Q: How does the starting design, a nanobody, sit on this Fe2OG dioxygenase domain-containing protein? Each chain is numbered sequentially.

Target: MSILSLFEEPLLSGLTYRDDYITPAEEAALIAWIDQQPWSMELLRRRQWYGWKPDDSAYGRPGEYQPQPMPDWLRWLGERLHRDGIFKGVPERALINEYHPGQGIGAHKDRDTERIKAVAIVSLGSPIMMDFTRMGHPTRTQYLYPRSLLIMRGEARDTWMHGIVGRKTDKVGGLIVPRQRRLSLTFRYIDAVSP

Starting design: EVQLQASGGGFVQPGGSLRLSCAASGYTSSIKEVGWFRQAPGKEREFVSAIFTSGSGITYYADSVKGRFTISRDNSKNTVYLQMNSLRAEDTATYYCAPLKPSRFGPGDDLFDYWGQGTQVTVSS

A model of the two together, with the target as the first chain:
């Protein structure tokens, strides 16, 4: 029906995607800062934790890695997310994931649906295909371009699983496209739980 | 939605060259993946070349144009070019550029229903 697609149909309820949320200069600066920070090596997929880290003794042992406070070079983006209405306060937690070709993350739902109502993901570097799955529904996919913002709320956060298949390529427009290095910046804001 | 407009066509003798341009009309986010296609009268539209934002601007070419055509991108002008060298009569066609959209709801939903205006390339002696 639509010929003019100022209004792209949502992929699924609660999912919002915006291209070019940050500028190329902002992307380059973020990558430069990220590459200067220590990495958690608990998984082959390297991570950086800011403001928190799950207590996950099944995955790692008393590690030399400790989560860091939210630094200024990252906080400004959280402040923008708050200013833009994505979070009702400045998010205090961030997780950075690094993906090399062949690396992915298994389908999952983010934890703590009571206190975390939205998850915002900013993508850097290579594009990558993210899969959304739900029992009884066909798989839906979102190609995540660099500098884009993905927001998961409602069903997208609480009902649909999301993941990245560990493969070296994606099919886009009928063509096989090699993956390259991707970074994701995942922000979370924690609602206070009233006694 | 981004609308892309092809331009730069014309008449040229065999062995000649042309450069086509593909630019967004109006305000838009940065151009992503772009494909060039062509259609001669009475024939089906066929793929010519594509350029992607991933990596160093990975490029693709149909076998019939490899070594003769070069696709490139100028991000400062938000424009994609198709440099066509060593043109042959069989390159005569209307050339179109279009965004290559990733699938969202399943296989086959990454093609446009319509194409913008193309640009005519005519190669004849």
């Amino acid at each position: 029906m639509s010929i003019l697609s100022l209004f792209e149909e949502p992929l699924l309820s609660g999912l919002t995607y915006r291209d070019d949320y940050i500028t190329p200069a902002e992307e380059a600066a973020l990558i430069a800062w990220i590459d200067q920070q220590p990495w958690s090596m608990e998984l082959l997929r390297r991570r950086q934790w800011y403001g928190w880290k799950p207590d996950d003794s099944a995955y790692g042992r008393p590690g030399e890695y400790q989560p860091q406070p939210m630094p200024d070079w990252l906080r400004w983006l959280g402040e923008r997310l708050h200013r833009d209405g994505i979070f009702k306060g400045v998010p205090e937690r961030a997780l950075i994931n690094e993906y090399h070709p062949g690396q992915g993350i298994g389908a999952h739902k983010d934890r703590d649906t009571e206190r975390i109502k939205a998850v915002a993901i900013v993508s850097l570097g290579s594009p990558i295909m993210m899969d959304f799955t739900r029992m009884g529904h066909p798989t839906r996919t979102q190609y995540l371009y660099p500098r884009s913002l993905l927001i998961m709320r409602g069903e997208a956060r609480d009902t649909w699983m999301h993941g990245i298949v560990g493969r070296k390529t994606d099919k886009v427009g009928g063509l096989i496209v090699p993956r390259q290095r991707r970074l994701s910046l995942t922000f979370r804001y924690i609602d206070a739980v009233s006694p | 939605e981004v609308q892309l407009q092809a331009s730069g066509g014309g008449f040229v003798q065999p062995g000649g060259s042309l450069r086509l341009s593909c630019a967004a009309s109006g305000y838009t986010s940065s151009i992503k993946e772009v494909g060039w296609f062509r259609q001669a009268p009475g024939k089906e539209r066929e793929f010519v070349s594509a350029i992607f934002t991933s990596g160093s601007g990975i490029t693709y070419y149909a076998d019939s144009v490899k070594g003769r055509f070069t696709i490139s991108r100028d991000n400062s002008k938000n424009t994609v070019y198709l440099q066509m060298n060593s043109l042959r009569a069989e390159d005569t066609a209307t050339y179109y550029c279009a965004p290559l959209k990733p699938s969202r709801f399943g296989p086959g939903d990454d093609l446009f229903d319509y194409w913008g205006q193309g640009t005519q390339v005519t190669v004849s002696s």

A: All structures and effects on binding here are computed predictions, not measurements. CDR1 meets target Asp19, Asp20 and Tyr145. CDR2 and nearby framework residues cover target Pro127 and the stretch from Val172 to Pro178. CDR3 runs along target Thr141 and reaches Glu8 and Leu11. This is the first working design, and each mutant builds on the working design until a better one replaces it.

Q: Binder Glu33 hydrogen-bonds to target Tyr145, Gly55 grazes target Gln180, and Arg104 forms a salt bridge with target Glu8. Does Glu33→Leu/Gly55→Ser/Arg104→Tyr make a better binder?

A: No, a far worse one is predicted, with no reliable pose. Leucine cannot make the hydrogen bond, nor tyrosine the salt bridge, so either loss could contribute.

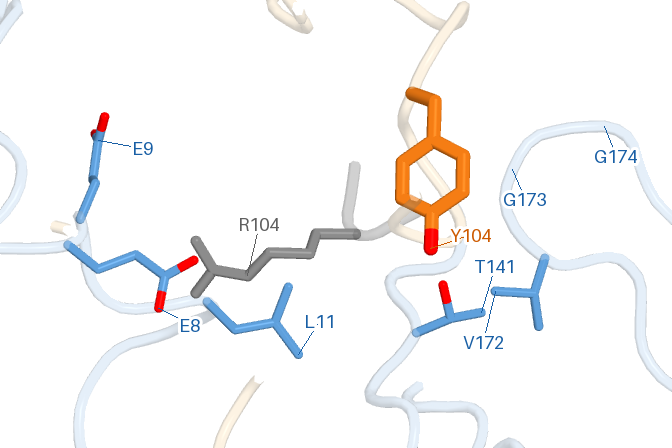
Arg104→Tyr overlaid on the earlier pose near target Glu8 and Thr141, with the old side chain gray, the new one orange and target residues blue. These views use one predicted model apiece and draw its polar contacts as dashes; the discussion ignores those that don't recur across predictions.

Q: Binder Ser30 hydrogen-bonds to target Asp20, Pro102 rests against target Tyr143 and Val172, and Arg104 pairs with target Glu8. Does Ser30→Tyr/Pro102→Val/Arg104→Trp damage binding?

A: It does; predicted binding suffers badly, and the placement becomes uncertain. Losing arginine's charge or proline's rigidity may matter, but the effects cannot be separated.

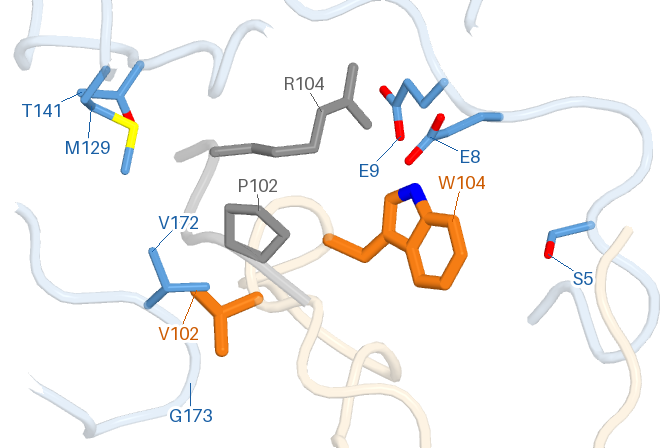
Arg104→Trp and Pro102→Val overlaid on the earlier pose near target Glu8, Thr141 and Val172.

Q: Binder Leu100 brushes target Tyr145 and Leu175, Ser103's backbone bonds to target Thr141, and Phe105 lies against target Leu11 and Arg140. How would Leu100→Thr/Ser103→Ile/Phe105→Ser change the interaction?

A: It would weaken it greatly in the model, leaving no dependable pose. Serine probably covers too little of the surface under the phenyl ring, and branched isoleucine may disturb the backbone pairing.

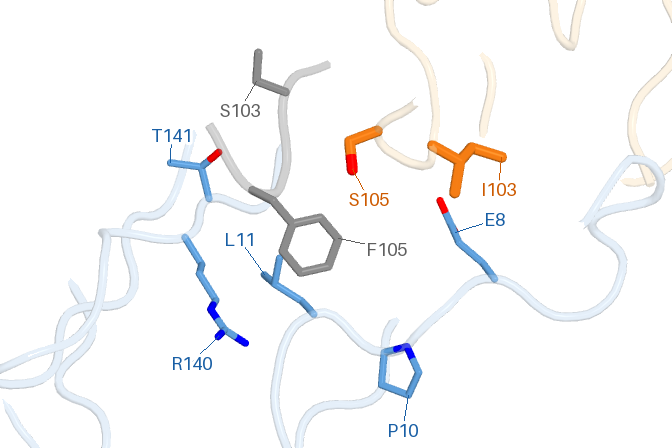
Phe105→Ser and Ser103→Ile overlaid on the earlier pose near target Leu11, Arg140 and Thr141.

Q: Binder Ser29, Ala50 and Gly55 only skim target Asp20, Leu175 and Gln180, respectively. After Ser29→Arg/Ala50→Val/Gly55→Glu, does the binder bind more or less avidly?

A: Much less avidly, the prediction suggests, with no settled pose. All three side chains grow, but such faint original contacts do not explain the drop.

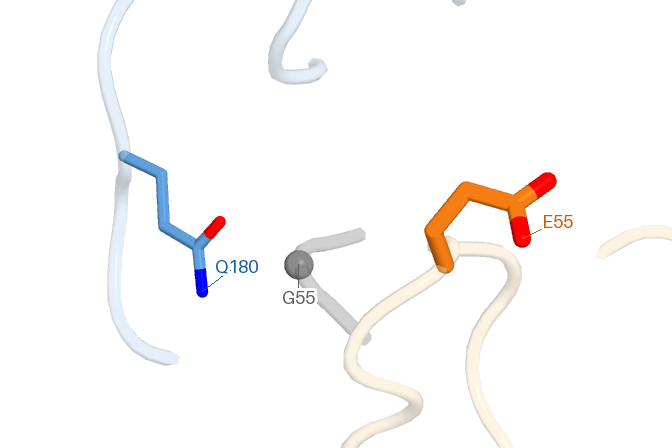
Gly55→Glu overlaid on the earlier pose beside target Gln180.

Q: Binder Gly55 makes only that glancing contact with target Gln180. Tighter or looser binding after Gly55→Gln?

A: Tighter, as predicted, and this becomes the working design. Gln55 lies against target Pro127 and Val177 and hydrogen-bonds to target Ser126 and the Pro178 backbone, while binder Ser54 gains contact with target Tyr145. A long, neutral, polar side chain apparently reaches partners that glycine cannot.

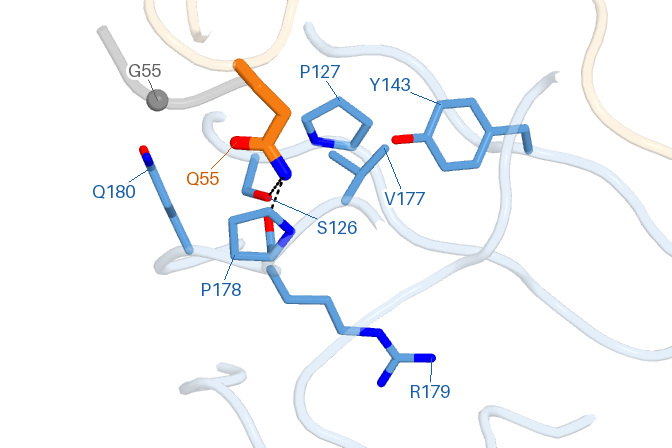
Gly55→Gln among target Ser126, Pro127, Val177 and Pro178.

Q: Binder Lys32 forms a salt bridge with target Asp20 and leans on Tyr145, while binder Ser54 touches target Pro127 and Tyr145. Does Lys32→His/Ser54→Met make a better binder?

A: No, the prediction is far worse and offers no trustworthy pose. Histidine is shorter than lysine and mostly uncharged, so it probably forfeits the salt bridge, though methionine may share responsibility.

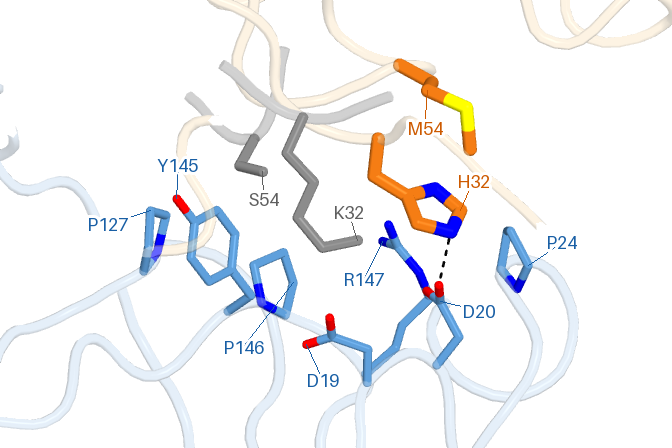
Lys32→His and Ser54→Met near target Asp20, Pro127 and Tyr145.

Q: Binder Asp110 grazes target Gly173 and Gly174, and binder Asp113 has no lasting contact. Does Asp110→Leu/Asp113→Trp damage binding?

A: It doesn't; predicted binding is about the same, and the working design stays. Leu110 just brushes target Gly173, Trp113 finds no steady partner, and binder Ser54 slips off target Pro127. Both substitutions seem too peripheral for their hydrophobic bulk to be useful.

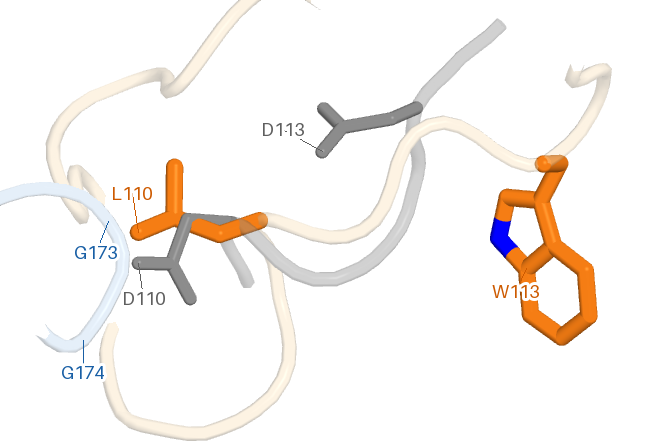
Asp110→Leu and Asp113→Trp with target Gly173 and Gly174.

Q: Binder Ser54 touches target Pro127 and Tyr145, and binder Gln55 bonds to target Ser126 and Pro178. How would Ser54→Phe/Gln55→His change the interaction?

A: It is predicted to strengthen it, giving a new working design. Phe54 contacts target Pro127, Tyr145 and Pro146. His55 keeps the packing and the Pro178 backbone bond, but trades target Ser126 for Tyr143. Binder Lys32 adds a salt bridge to target Asp19. Aromatic rings often sit well against prolines, which may help here, though neither substitution can be credited alone.

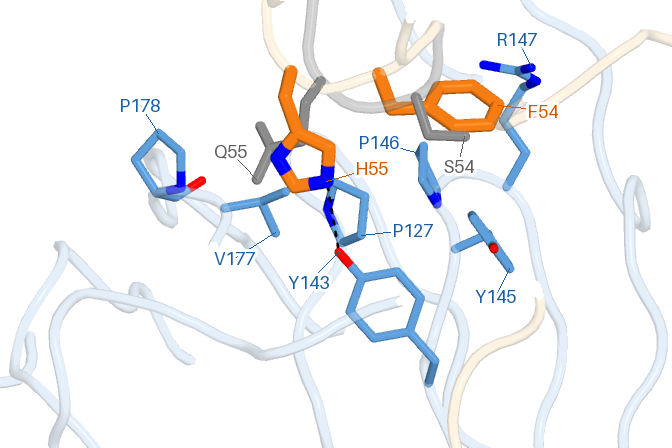
Ser54→Phe and Gln55→His near target Pro127, Tyr143, Pro146 and Pro178.

Q: Binder Ser30 now only grazes target Asp20, while the backbones of binder Lys101 and Ser103 bond to target Gly173 and Thr141. After Ser30→Gly/Lys101→Arg/Ser103→Pro, is binding more or less avid?

A: Far less avid, it seems from the model. The pose shifts, and none of the new residues holds a steady contact. Binder Phe54 and His55 find other partners, but Lys32 loses target Asp19. Proline lacks a backbone amide hydrogen and restricts the loop, which could undo the pairing with target Thr141.

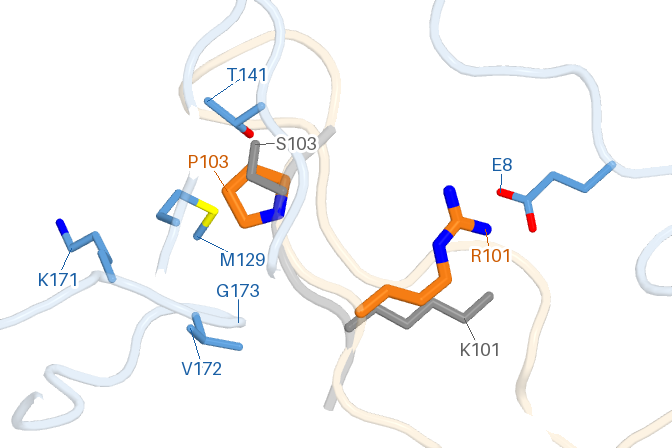
Lys101→Arg and Ser103→Pro near target Thr141 and Gly173.

Q: Binder Glu33 packs against and hydrogen-bonds to target Tyr145, while binder Leu111 has no stable contact. Tighter or looser after Glu33→Ile/Leu111→His?

A: Much looser in the prediction, with no clear pose. Isoleucine cannot supply the hydrogen bond, although histidine might also unsettle CDR3.

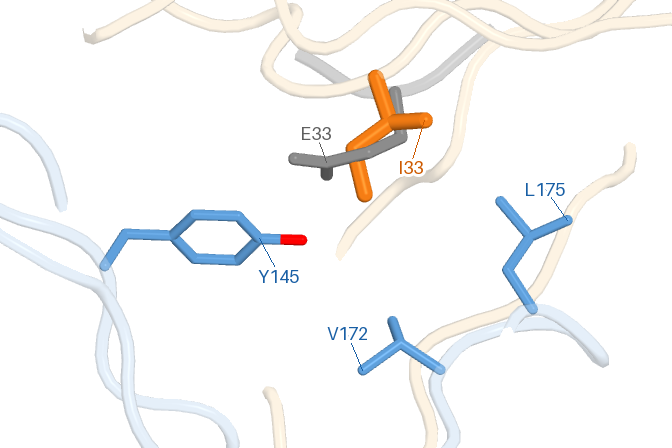
Glu33→Ile near target Tyr145, Val172 and Leu175.

Q: Does Glu33→Ile alone, at that same contact with target Tyr145, make a better binder?

A: No, a far worse one is predicted. Ile33 still touches target Tyr145, but without the hydrogen bond. Binder Leu100 gains contact with target Leu175, yet binder Ser29, Lys32 and Phe52 lose their links to target Asp20, Asp19 and Val172, respectively. This substitution suffices for a large drop, suggesting that the position needs a polar tip as well as packing.

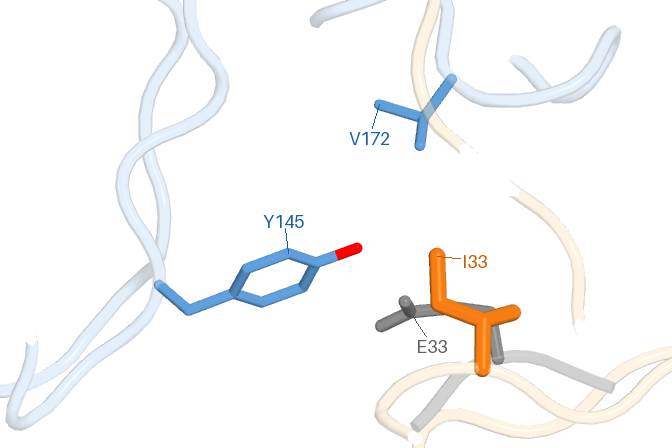
Glu33→Ile beside target Tyr145 and Val172.

Q: Binder Glu33 bonds to target Tyr145, His55 to target Tyr143 and Pro178, and Asp110, in this pose, to the target Gly174 backbone. Does Glu33→Gln/His55→Gly/Asp110→Glu damage binding?

A: It doesn't; predicted binding improves, and this becomes the working design. Gln33 keeps the bond and packing with target Tyr145 and adds target Val172. Gly55 and Glu110 give up their hydrogen bonds, binder Ser29 loses target Asp20, and binder Lys32 comes near the like-charged target Arg147. A neutral amide may suit the partly hydrophobic site better than a carboxylate, but the contacts do not fully explain the gain.

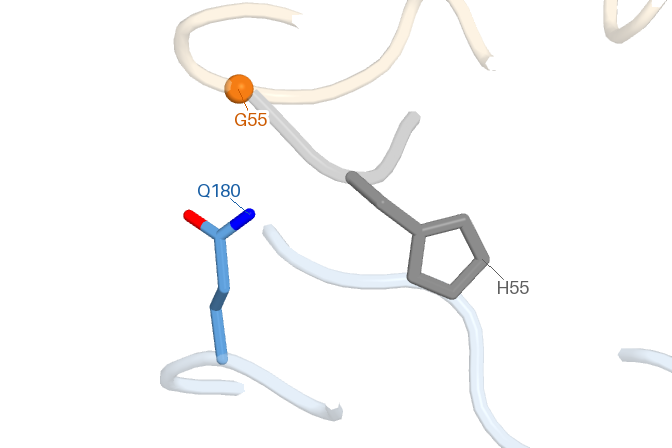
His55→Gly near target Gln180, with the old binder overlaid on the new pose.

Q: Binder Ser30 skims target Asp20, and binder Phe54 rests on target Pro127. How would Ser30→Ala/Phe54→His change the interaction?

A: It is expected to weaken it sharply. Ala30 has no steady contact, while His54 still meets target Pro127. The more polar ring may pack less well, or the serine hydroxyl may matter, but the contacts change too little to say.

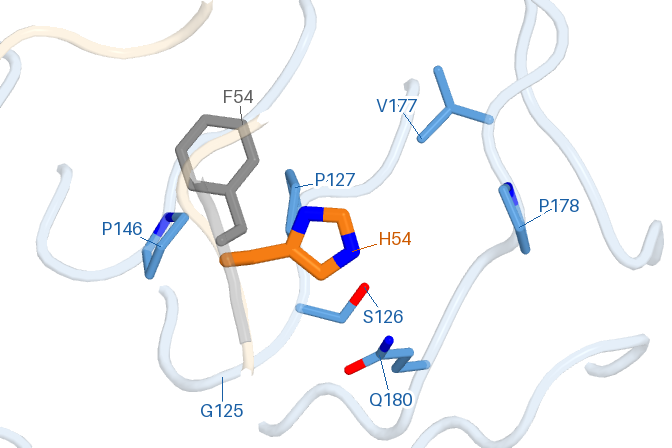
Phe54→His near target Pro127, Pro146 and Val177.

Q: Binder Gln33 bonds to target Tyr145, and binder Arg104 engages target Glu8, Glu9, Leu11 and Thr141. After Gln33→Leu/Arg104→Tyr, is binding more or less avid?

A: Much less avid by prediction, and no convincing pose emerges. Leucine, like isoleucine, lacks a polar tip, and tyrosine has no charge to offer target Glu8. Either could be responsible.

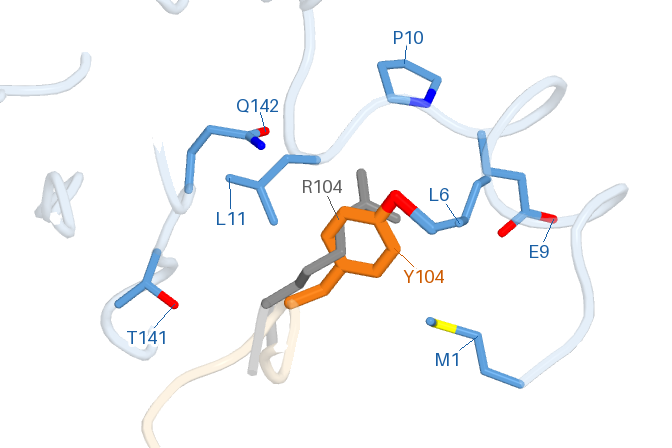
Arg104→Tyr near target Glu9, Leu11 and Thr141.

Q: Binder Phe54 touches target Pro127, Lys101's backbone bonds to target Gly173, and Arg104 pairs with target Glu8. Tighter or looser after Phe54→Met/Lys101→Arg/Arg104→Phe?

A: Far looser, the model indicates, without a reliable placement. Every aromatic replacement of binder Arg104 so far accompanies a large drop, consistent with a need for its charge, though each comes with other substitutions.

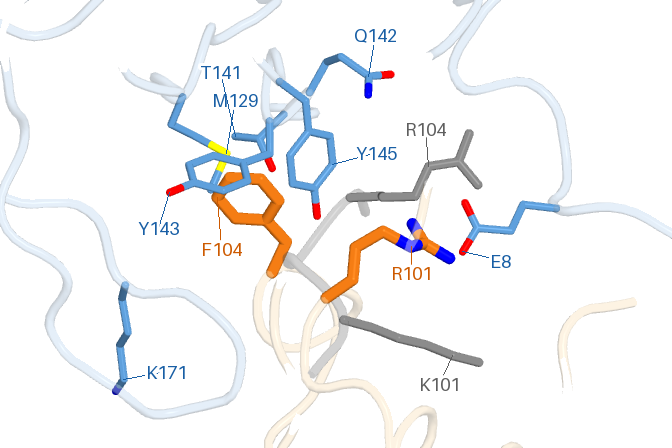
Arg104→Phe and Lys101→Arg overlaid on the earlier pose near target Glu8, Thr141 and Lys171.

Q: Binder Ser103 bonds through its backbone to target Thr141, and binder Phe105 lies against target Glu9, Leu11 and Arg140. Does Ser103→Phe/Phe105→Leu make a better binder?

A: No, a much worse one is predicted. Phe103 loses the hydrogen bond, and Leu105 only brushes target Leu11 and Arg140. Binder Gln33 and Pro102 lose target Val172, and Lys32's salt bridge with target Asp19 gives way to simple contact. Added bulk at 103 and a smaller side chain at 105 may together unseat the loop.

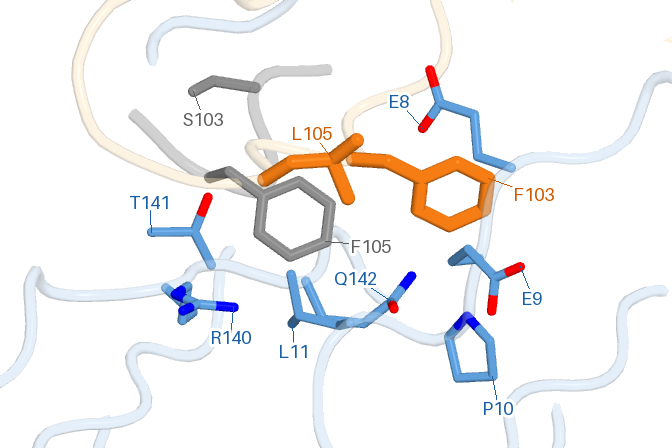
Ser103→Phe and Phe105→Leu near target Leu11, Arg140 and Thr141.

Q: Which design is best overall?

A: The working design carrying Glu33→Gln/Ser54→Phe/Asp110→Glu relative to the start, with position 55 back at glycine. It is predicted to bind far better than the starting design, with a confidently modelled interface.

Final design: EVQLQASGGGFVQPGGSLRLSCAASGYTSSIKQVGWFRQAPGKEREFVSAIFTFGSGITYYADSVKGRFTISRDNSKNTVYLQMNSLRAEDTATYYCAPLKPSRFGPGDELFDYWGQGTQVTVSS

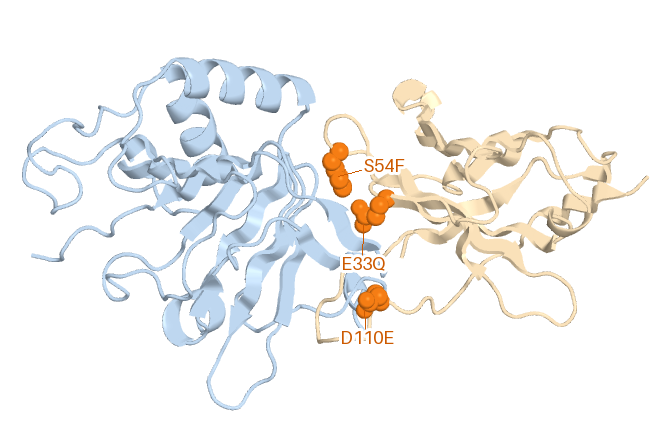
The whole final complex, with the target pale blue, the binder pale orange and side chains that differ from the start as orange spheres.

Q: What does this target want from a binder?

A: The predictions favor a hydrogen-bonding side chain at binder position 33 for target Tyr145, with glutamine in the best design. They also favor Lys32 facing target Asp19 and Asp20, and Phe54 on target Pro127. In CDR3 they favor Lys101 and Pro102 beside target Gly173 and Val172, a small Ser103 against target Thr141, a positive Arg104 for target Glu8, and an aromatic Phe105 over target Leu11 and Arg140. Binder Phe47, Phe52, Ile58 and Tyr60 cover the target's hydrophobic stretch from Val172 to Pro178, though none is varied here.

Binder position 55 accepts glutamine, histidine or glycine, and extra hydrophobic bulk at 110 and 113 brings no predicted gain. The clearest thing to avoid is a purely hydrophobic residue at 33. The predictions also disfavor aromatics at 104, bulk or proline at 103 and smaller residues at 105, although that evidence comes only from combined substitutions.